Substitutions in a minibinder against a Streptomyces sulfate transporter

The target is a sulfate transporter from Streptomyces, possibly a single domain of it.

Target sequence: MTTMPSHPIRPNPLHFTADPEGAHTLRLTLHGDLDYDQAELLLDVVREELAERPELRTLRLDCAELAAVDSMGLSVLLMVHRVTTAADVRLHLDGRTPALERLLQITGTLDHFTGRGAEQISETS

Starting binder: SLDERFEAAVKRLYKVLDQLDAVPNLTDYSKQLTIAGRELAELQVKKQPSLTPEEKETAIGVVNDLAAFVRKQLIAAIARNLQ

Computed backbone of the complex, before any changes:
């Protein structure tokens, strides 16, 4: 069955479960495949959740159920980071698989998502 | 020549990012892709000297995959403007 139009209709669609964790933290669990069309959907969902929750301080993206993340997924995570930073919301990538962790290390993006910049303030200002 | 391959891959990525950025009437997503793609390239360039040979192979793959995706976006953006 070939039902792959230009719209984001996929055999294994990206979808989300949103679970508040206290008053200022949202856990957003990612399910399914992350590819170039569905990457835009992630960005849209994040923007929507931020707009609906002006008191949010922390967004936790739970990656444990996410399929493999390639350079496409990494680019989208950088976009999400920019959006959450603009909203003064801290982003965490929870449930990172060993493969995702290694990808973040190799690409030099791990510190970007782990807040090691705060740890570096006392040494690099 | 891993360093040469990495440099070539990054040069190719910047070229397609520049080409995409130059297309008129880009969608917001495509504009954000050019920004995020350049940021990712910059981070990888800074990280590359500290990588082992195996990690350099992986890094080259990441850059090449991103360039291929950006090229697909470029083709789609050009096609949209021809209508």
């Amino acid at each position: 069955m070939t039902t792959m139009p230009s719209h984001p209709i996929r055999p294994n669609p990206l979808h989300f479960t949103a679970d508040p964790e206290g008053a200022h933290t949202l856990r957003l669990t990612l399910h399914g495949d992350l590819d170039y069309d569905q990457a835009e959907l992630l960005l849209d969902v994040v923007r929507e959740e931020l707009a609906e929750r002006p008191e949010l301080r922390t967004l936790r993206l739970d990656c444990a159920e996410l399929a493999a993340v390639d350079s496409m997924g990494l680019s989208v995570l950088l976009m999400v980071h920019r959006v959450t930073t603009a909203a003064d919301v801290r982003l965490h990538l929870d449930g990172r698989t060993p493969a995702l962790e290694r990808l973040l290390q190799i690409t030099g993006t791990l510190d970007h998502f782990t807040g090691r910049g705060a740890e570096q303030i006392s040494e690099t200002s | 020549s891993l360093d040469e391959r990495f440099e070539a891959a990054v040069k190719r990525l910047y070229k397609v990012l520049d080409q995409l950025d130059a297309v008129p009437n880009l969608t917001d997503y495509s504009k954000q892709l050019t920004i995020a793609g350049r940021e990712l390239a910059e981070l990888q360039v800074k990280k590359q000297p500290s990588l082992t040979p195996e990690e350099k192979e992986t890094a080259i793959g990441v850059v090449n995959d991103l360039a291929a995706f950006v090229r697909k976006q470029l083709i789609a953006a050009i096609a949209r403007n021809l209508q």

All structures and outcomes here are computed predictions, and none has been measured.

The first mutant changes binder Lys47 to Asn and Thr58 to Ile. Lys47 touches target Thr107 and Gly108, and Thr58 touches target Ile106. The pair is predicted to be very damaging. Ile58 keeps its contact, while Asn47 hydrogen bonds to the target backbone at Gln105 and Ile106 but loses its packing against Thr107, perhaps because it is too short.

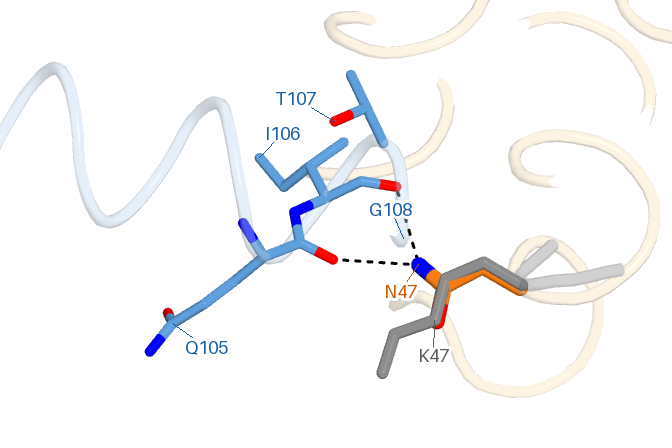
Lys47 to Asn near target Gln105, Ile106, Thr107 and Gly108, with the old side chain gray, the new one orange and target residues blue. Only one of the repeated predictions is pictured each time, with dashes for its possible hydrogen bonds; the discussion ignores those that don't recur across predictions.

Again from the starting binder, Gln44 goes to Met and Ala59 to Leu. Gln44 meets target Thr107, and Ala59 grazes target Ile106. This mutant ranks far lower. Both new residues lie against those same partners, but the binder shifts, and its Asp28 and Tyr29 lose contacts. Added bulk or the lost amide may be responsible.

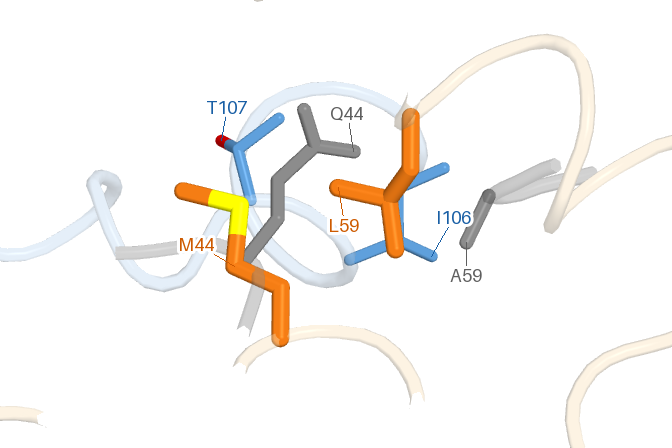
Gln44 to Met and Ala59 to Leu beside target Ile106 and Thr107.

Next, binder Leu43 goes to Phe and Ala76 to Lys. Leu43 only brushes target Thr107, Gly108, Thr109 and His112, and Ala76 has no lasting contact. The mutant is predicted to bind much more tightly and becomes the current lead. Phe43 settles against target Gly108, Thr109 and His112, while Lys76 just reaches target Tyr36. The ring plausibly fills space that leucine leaves open, though either substitution could contribute.

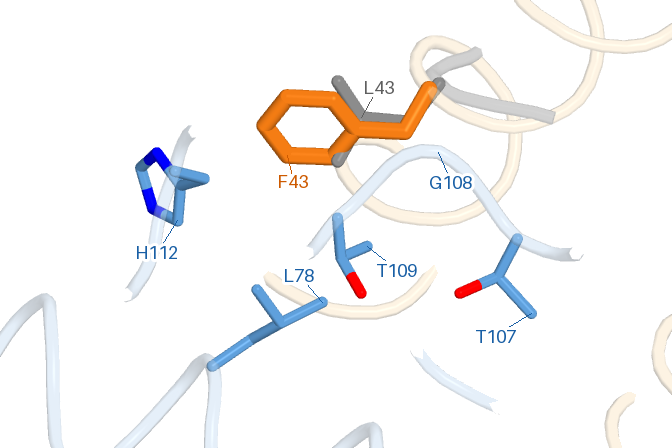
Leu43 to Phe among target Leu78, Thr107, Gly108, Thr109 and His112.

On that lead, Arg12 goes to Glu and Phe69 to Lys. Arg12 lies outside the interface, and Phe69 rests on target Tyr36 and Met72. The pair is predicted to be highly advantageous and is carried into the current lead. Lys69 keeps both contacts and adds a salt bridge to target Asp70, while binder Asp65 gains hydrogen bonds to target Ser71. Removing the ring may let this polar patch fit better, although a role for Glu12 cannot be excluded.

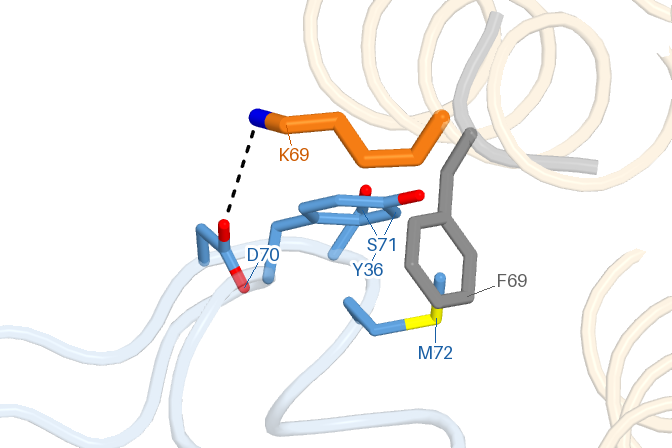
Phe69 to Lys beside target Tyr36, Asp70, Ser71 and Met72.

Binder Lys46 to Glu is combined with Lys69 to Phe. Lys46 has no stable partner, whereas Lys69 meets target Tyr36, Asp70 and Met72. The mutant is predicted to bind more weakly. Phe69 cannot form the salt bridge, and binder Tyr29 and Leu33 lose some packing, so the ring may disturb the surrounding fit.

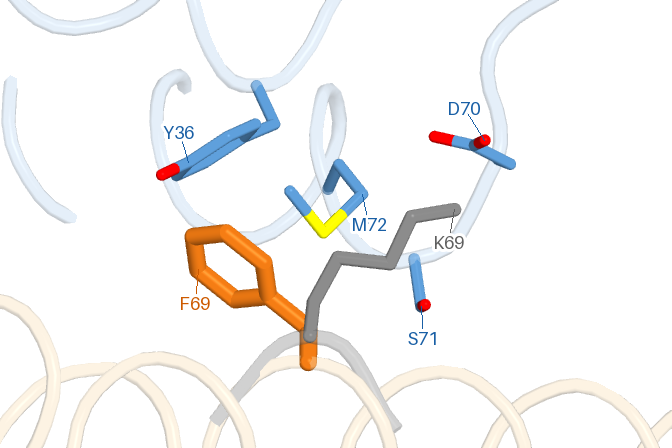
Lys69 to Phe beside target Tyr36, Asp70, Ser71 and Met72.

Another mutant takes the same Lys69 to Gly, and Thr58, next to target Ile106, to Ile. It is predicted to be harmless, and the current lead stays. Ile58 keeps its contact, Gly69 only skims target Met72, and binder Asp65 loses its hydrogen bonds. This suggests that avoiding phenylalanine at position 69 matters more than making the salt bridge.

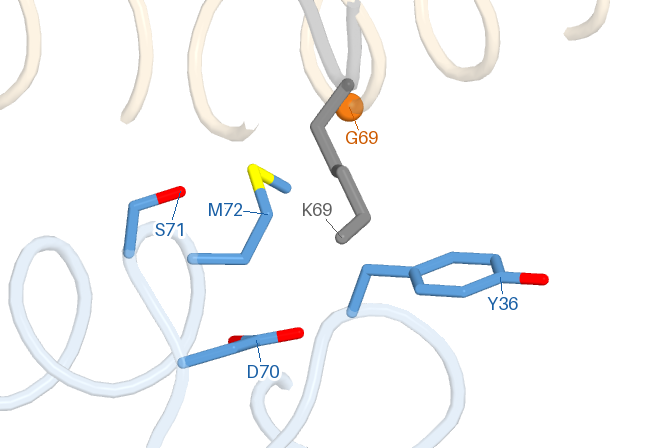
Lys69 to Gly beside target Tyr36, Asp70, Ser71 and Met72.

Binder Lys47 and Lys76 both go to Arg. The former lies against target Thr107 and Gly108, and the latter hydrogen bonds to target Tyr36 in the current lead. The mutant ranks about level and is not kept. Arg47 holds both contacts and bonds to the target backbone at Gln105, while Arg76 hardly reaches its partner. Keeping long, positive side chains probably changes little overall.

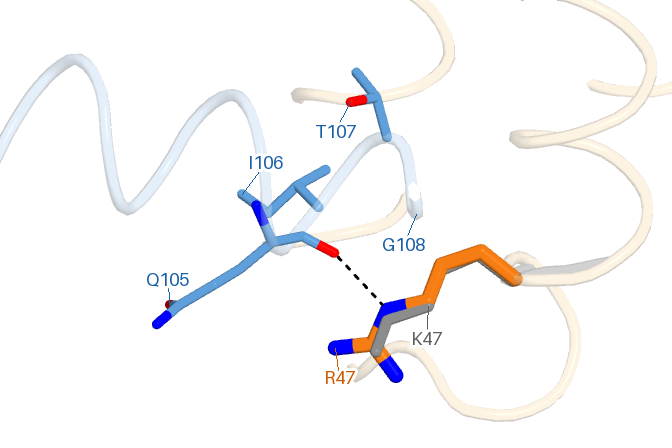
Lys47 to Arg near target Gln105, Ile106, Thr107 and Gly108.

Binder Tyr29 to Asn comes with Leu51 to Val. Tyr29 covers target Glu40, Val76 and Met79, and Leu51, in a loop, touches target Ile106. The pair is predicted to be harmful. Asn29 gains a hydrogen bond to target Arg47 but leaves target Val76 and Met79, and Val51 nearly loses its contact. Both smaller residues probably bury less nonpolar surface.

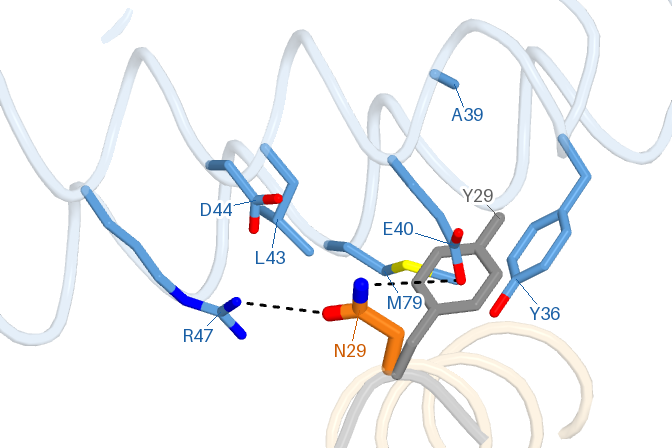
Tyr29 to Asn with target residues including Glu40, Arg47 and Met79.

Binder Glu12 to Arg and Phe43 to Leu restore two starting residues. Glu12 has no regular contact, while Phe43 sits on target Gly108, Thr109 and His112. The pair is predicted to weaken binding greatly. Neither replacement holds a contact, and binder Tyr29, Leu40 and Lys47 lose packing. Loss of the ring is the more visible explanation, but the charge reversal could also matter.

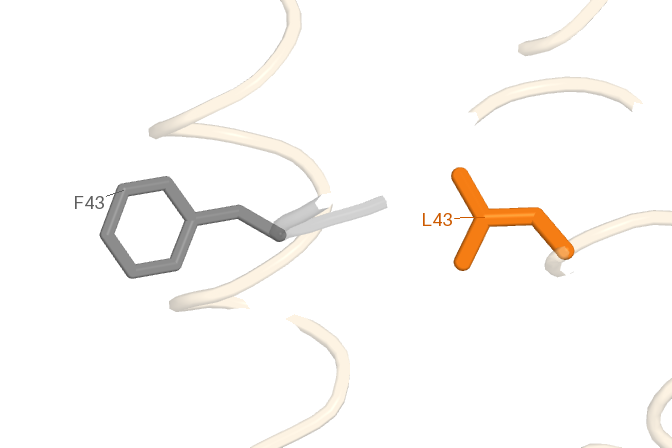
Phe43 to Leu, with the old binder laid onto the new pose and no target residue near enough to draw.

Binder Tyr29 goes to Arg and Leu40 to Tyr. Tyr29 touches target Glu40, Val76 and Met79, and Leu40 meets target Leu74 and Leu78. The mutant ranks far lower. It cannot be placed reliably on the target, so no contacts explain the result. A charge at position 29 or extra bulk at 40 may suit these largely nonpolar surfaces poorly.

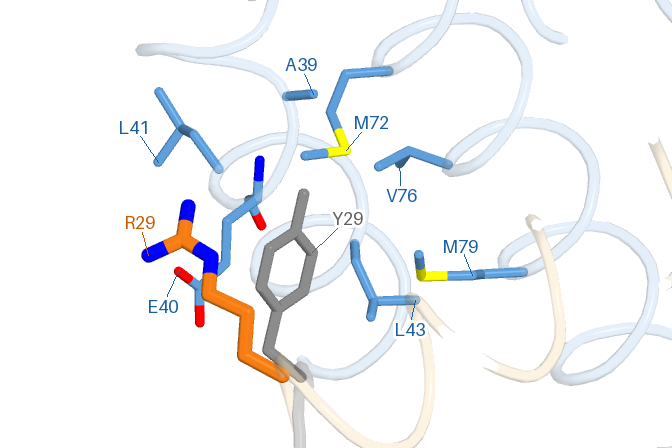
Tyr29 to Arg, laid onto the earlier design's pose, near target Glu40, Val76 and Met79.

The same Tyr29 goes to Phe, and Ala59, at the edge of target Ile106, to Leu. Both are predicted to be tolerated, without displacing the current lead. Phe29 retains the tyrosine's contacts and adds target Ala39, and Leu59 rests on target Ile106 and Thr107. The hydroxyl seems dispensable, and the tolerance of Leu59 points toward Met44 as the earlier problem.

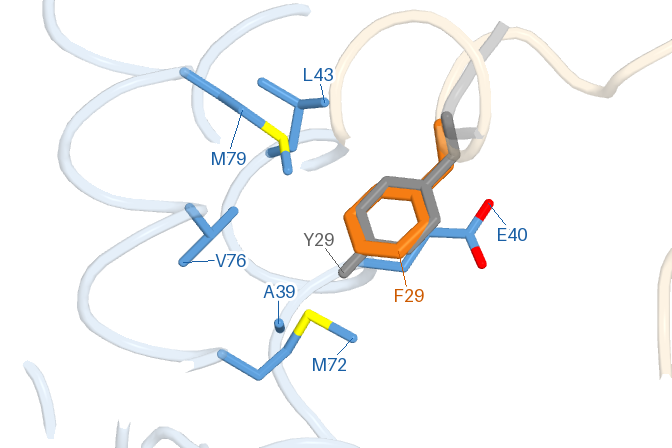
Tyr29 to Phe near target Ala39, Glu40, Val76 and Met79.

Binder Lys47 and Val62 both go to Gln. Each touches target Thr107, and Lys47 also meets target Gly108. Predicted binding is essentially unchanged, and neither is kept. Gln47 preserves its contacts and bonds to the target backbone at Gln105, while Gln62 moves to target Leu103. Position 47 appears to need reach more than charge.

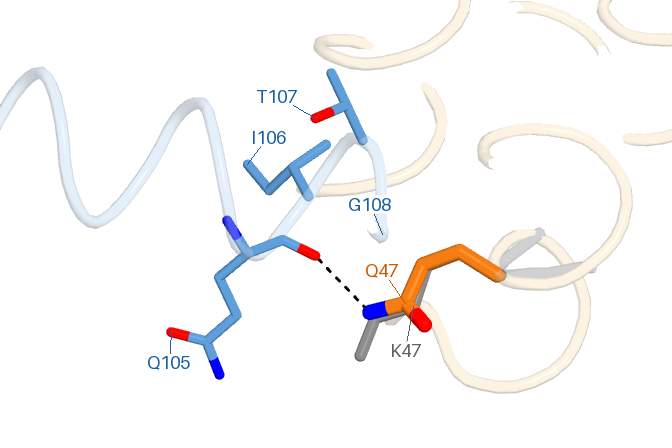
Lys47 to Gln near target Gln105, Ile106, Thr107 and Gly108.

Binder Tyr29 to His is paired with Asp65 to Asn. Tyr29 spans target Glu40, Val76 and Met79, and Asp65 hydrogen bonds to target Ser71, close to the like charge of target Asp70. The mutant ranks lower. His29 touches only target Glu40, and Asn65 keeps the bond to the serine's side chain but not its backbone. As with Asn29, lost nonpolar contact is a likely cause.

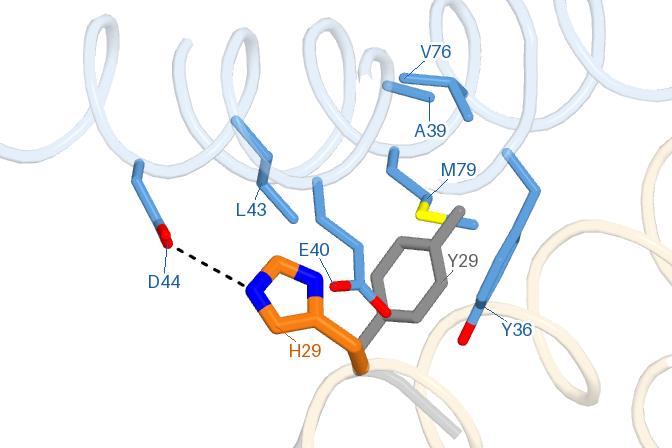
Tyr29 to His with target residues including Glu40, Val76 and Met79.

Binder Asp28, salt bridged to target Arg47, goes to Glu, and Thr58, against target Ile106, goes to Ile. The pair is predicted to be harmless but is not adopted. Both interactions persist, suggesting that the flexible arginine accommodates either acid.

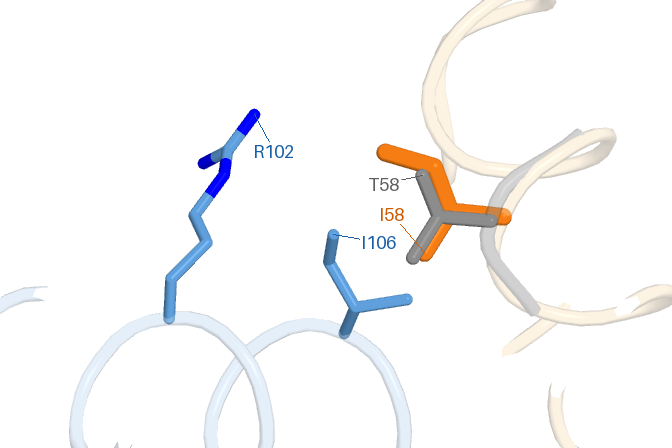
Thr58 to Ile beside target Arg102 and Ile106.

Binder Leu66, on target Ser71, goes to Phe, and Lys72, on target Tyr36, goes to Arg. The mutant ranks alongside the current lead, which stays. Phe66 extends to target Met72 and Ser75, and Arg72 adds a salt bridge to target Asp37. Losses elsewhere, including the bridge from binder Glu39 to target Arg82, may offset these gains.

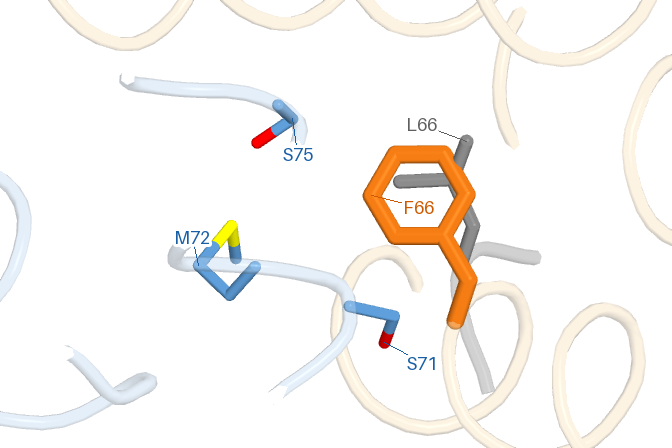
Leu66 to Phe beside target Ser71, Met72 and Ser75.

Binder Thr58 to Ile is tried with Val63 to Ala. Thr58 contacts target Ile106, and Val63 has no consistent partner. The pair is predicted to be tolerated and is not carried forward. Ile58 keeps the same neighbor and Ala63 stays off the target, which probably explains the lack of change.

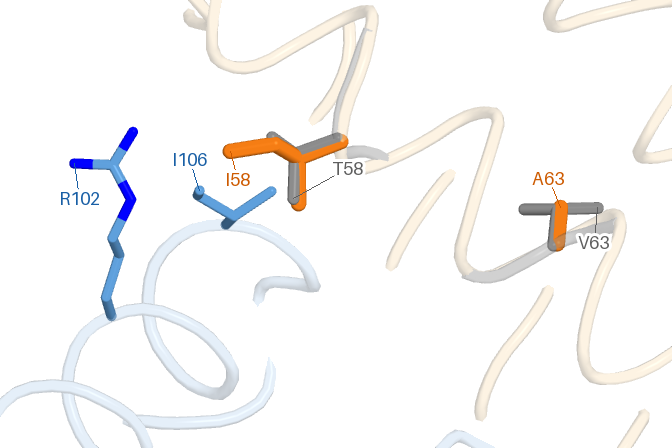
Thr58 to Ile and Val63 to Ala, with target Arg102 and Ile106.

Binder Ala36 goes to His and Lys76 to Val. Ala36 sits against target Ser75 and Met79, and Lys76 hydrogen bonds to target Tyr36. The mutant is predicted to bind much more weakly. Its placement is too uncertain to read contacts from. Histidine may be too large for the alanine's space, and valine cannot make the lysine's hydrogen bond.

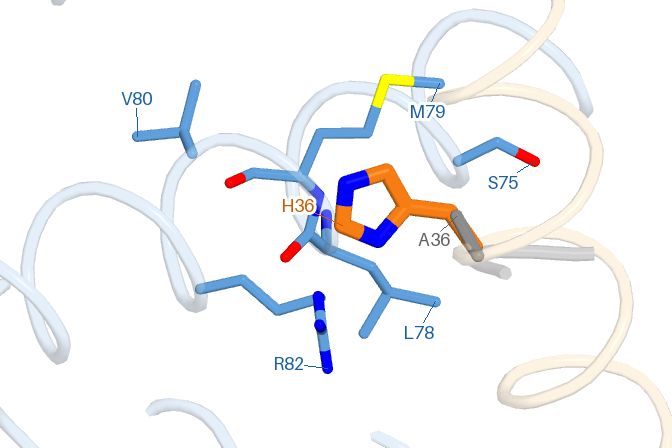
Ala36 to His, laid onto the earlier design's pose, near target Ser75, Leu78, Met79 and Arg82.

The best design overall carries Arg12 to Glu, Leu43 to Phe, Phe69 to Lys and Ala76 to Lys. It ranks far higher than the starting binder, and its interface is predicted with confidence.

Final binder: SLDERFEAAVKELYKVLDQLDAVPNLTDYSKQLTIAGRELAEFQVKKQPSLTPEEKETAIGVVNDLAAKVRKQLIKAIARNLQ

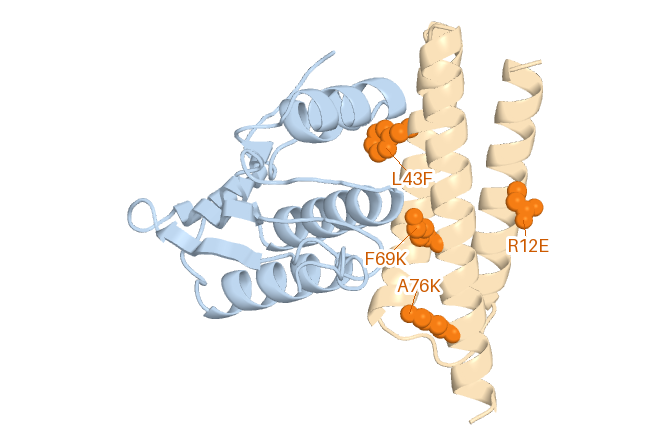
The final complex, with the target pale blue, the binder pale orange and the substituted side chains as orange spheres.

The predictions favor a binder whose second helix covers the target's nonpolar surface from Met72 to Met79, using Tyr or Phe at position 29, leucines at 33 and 40, and a small residue at 36. On the same helix, Phe43 lies against target Gly108, Thr109 and His112, and acids at 28 and 39 pair with target Arg47 and Arg82. Near target Thr107, the favored binder residues are Gln at 44 and a long polar side chain at 47. The third helix runs from target Ile106 to target Tyr36 and is more permissive, accepting alternatives at 58, 59, 62, 66 and 72, and Lys or Gly at 69.

The predictions disfavor Asn, His or Arg at binder position 29, added bulk at 36 or 40, Leu at 43, Met at 44, Asn at 47, Phe at 69 and possibly Arg at 12. Because the substitutions come in pairs, each of these single-position preferences remains an inference.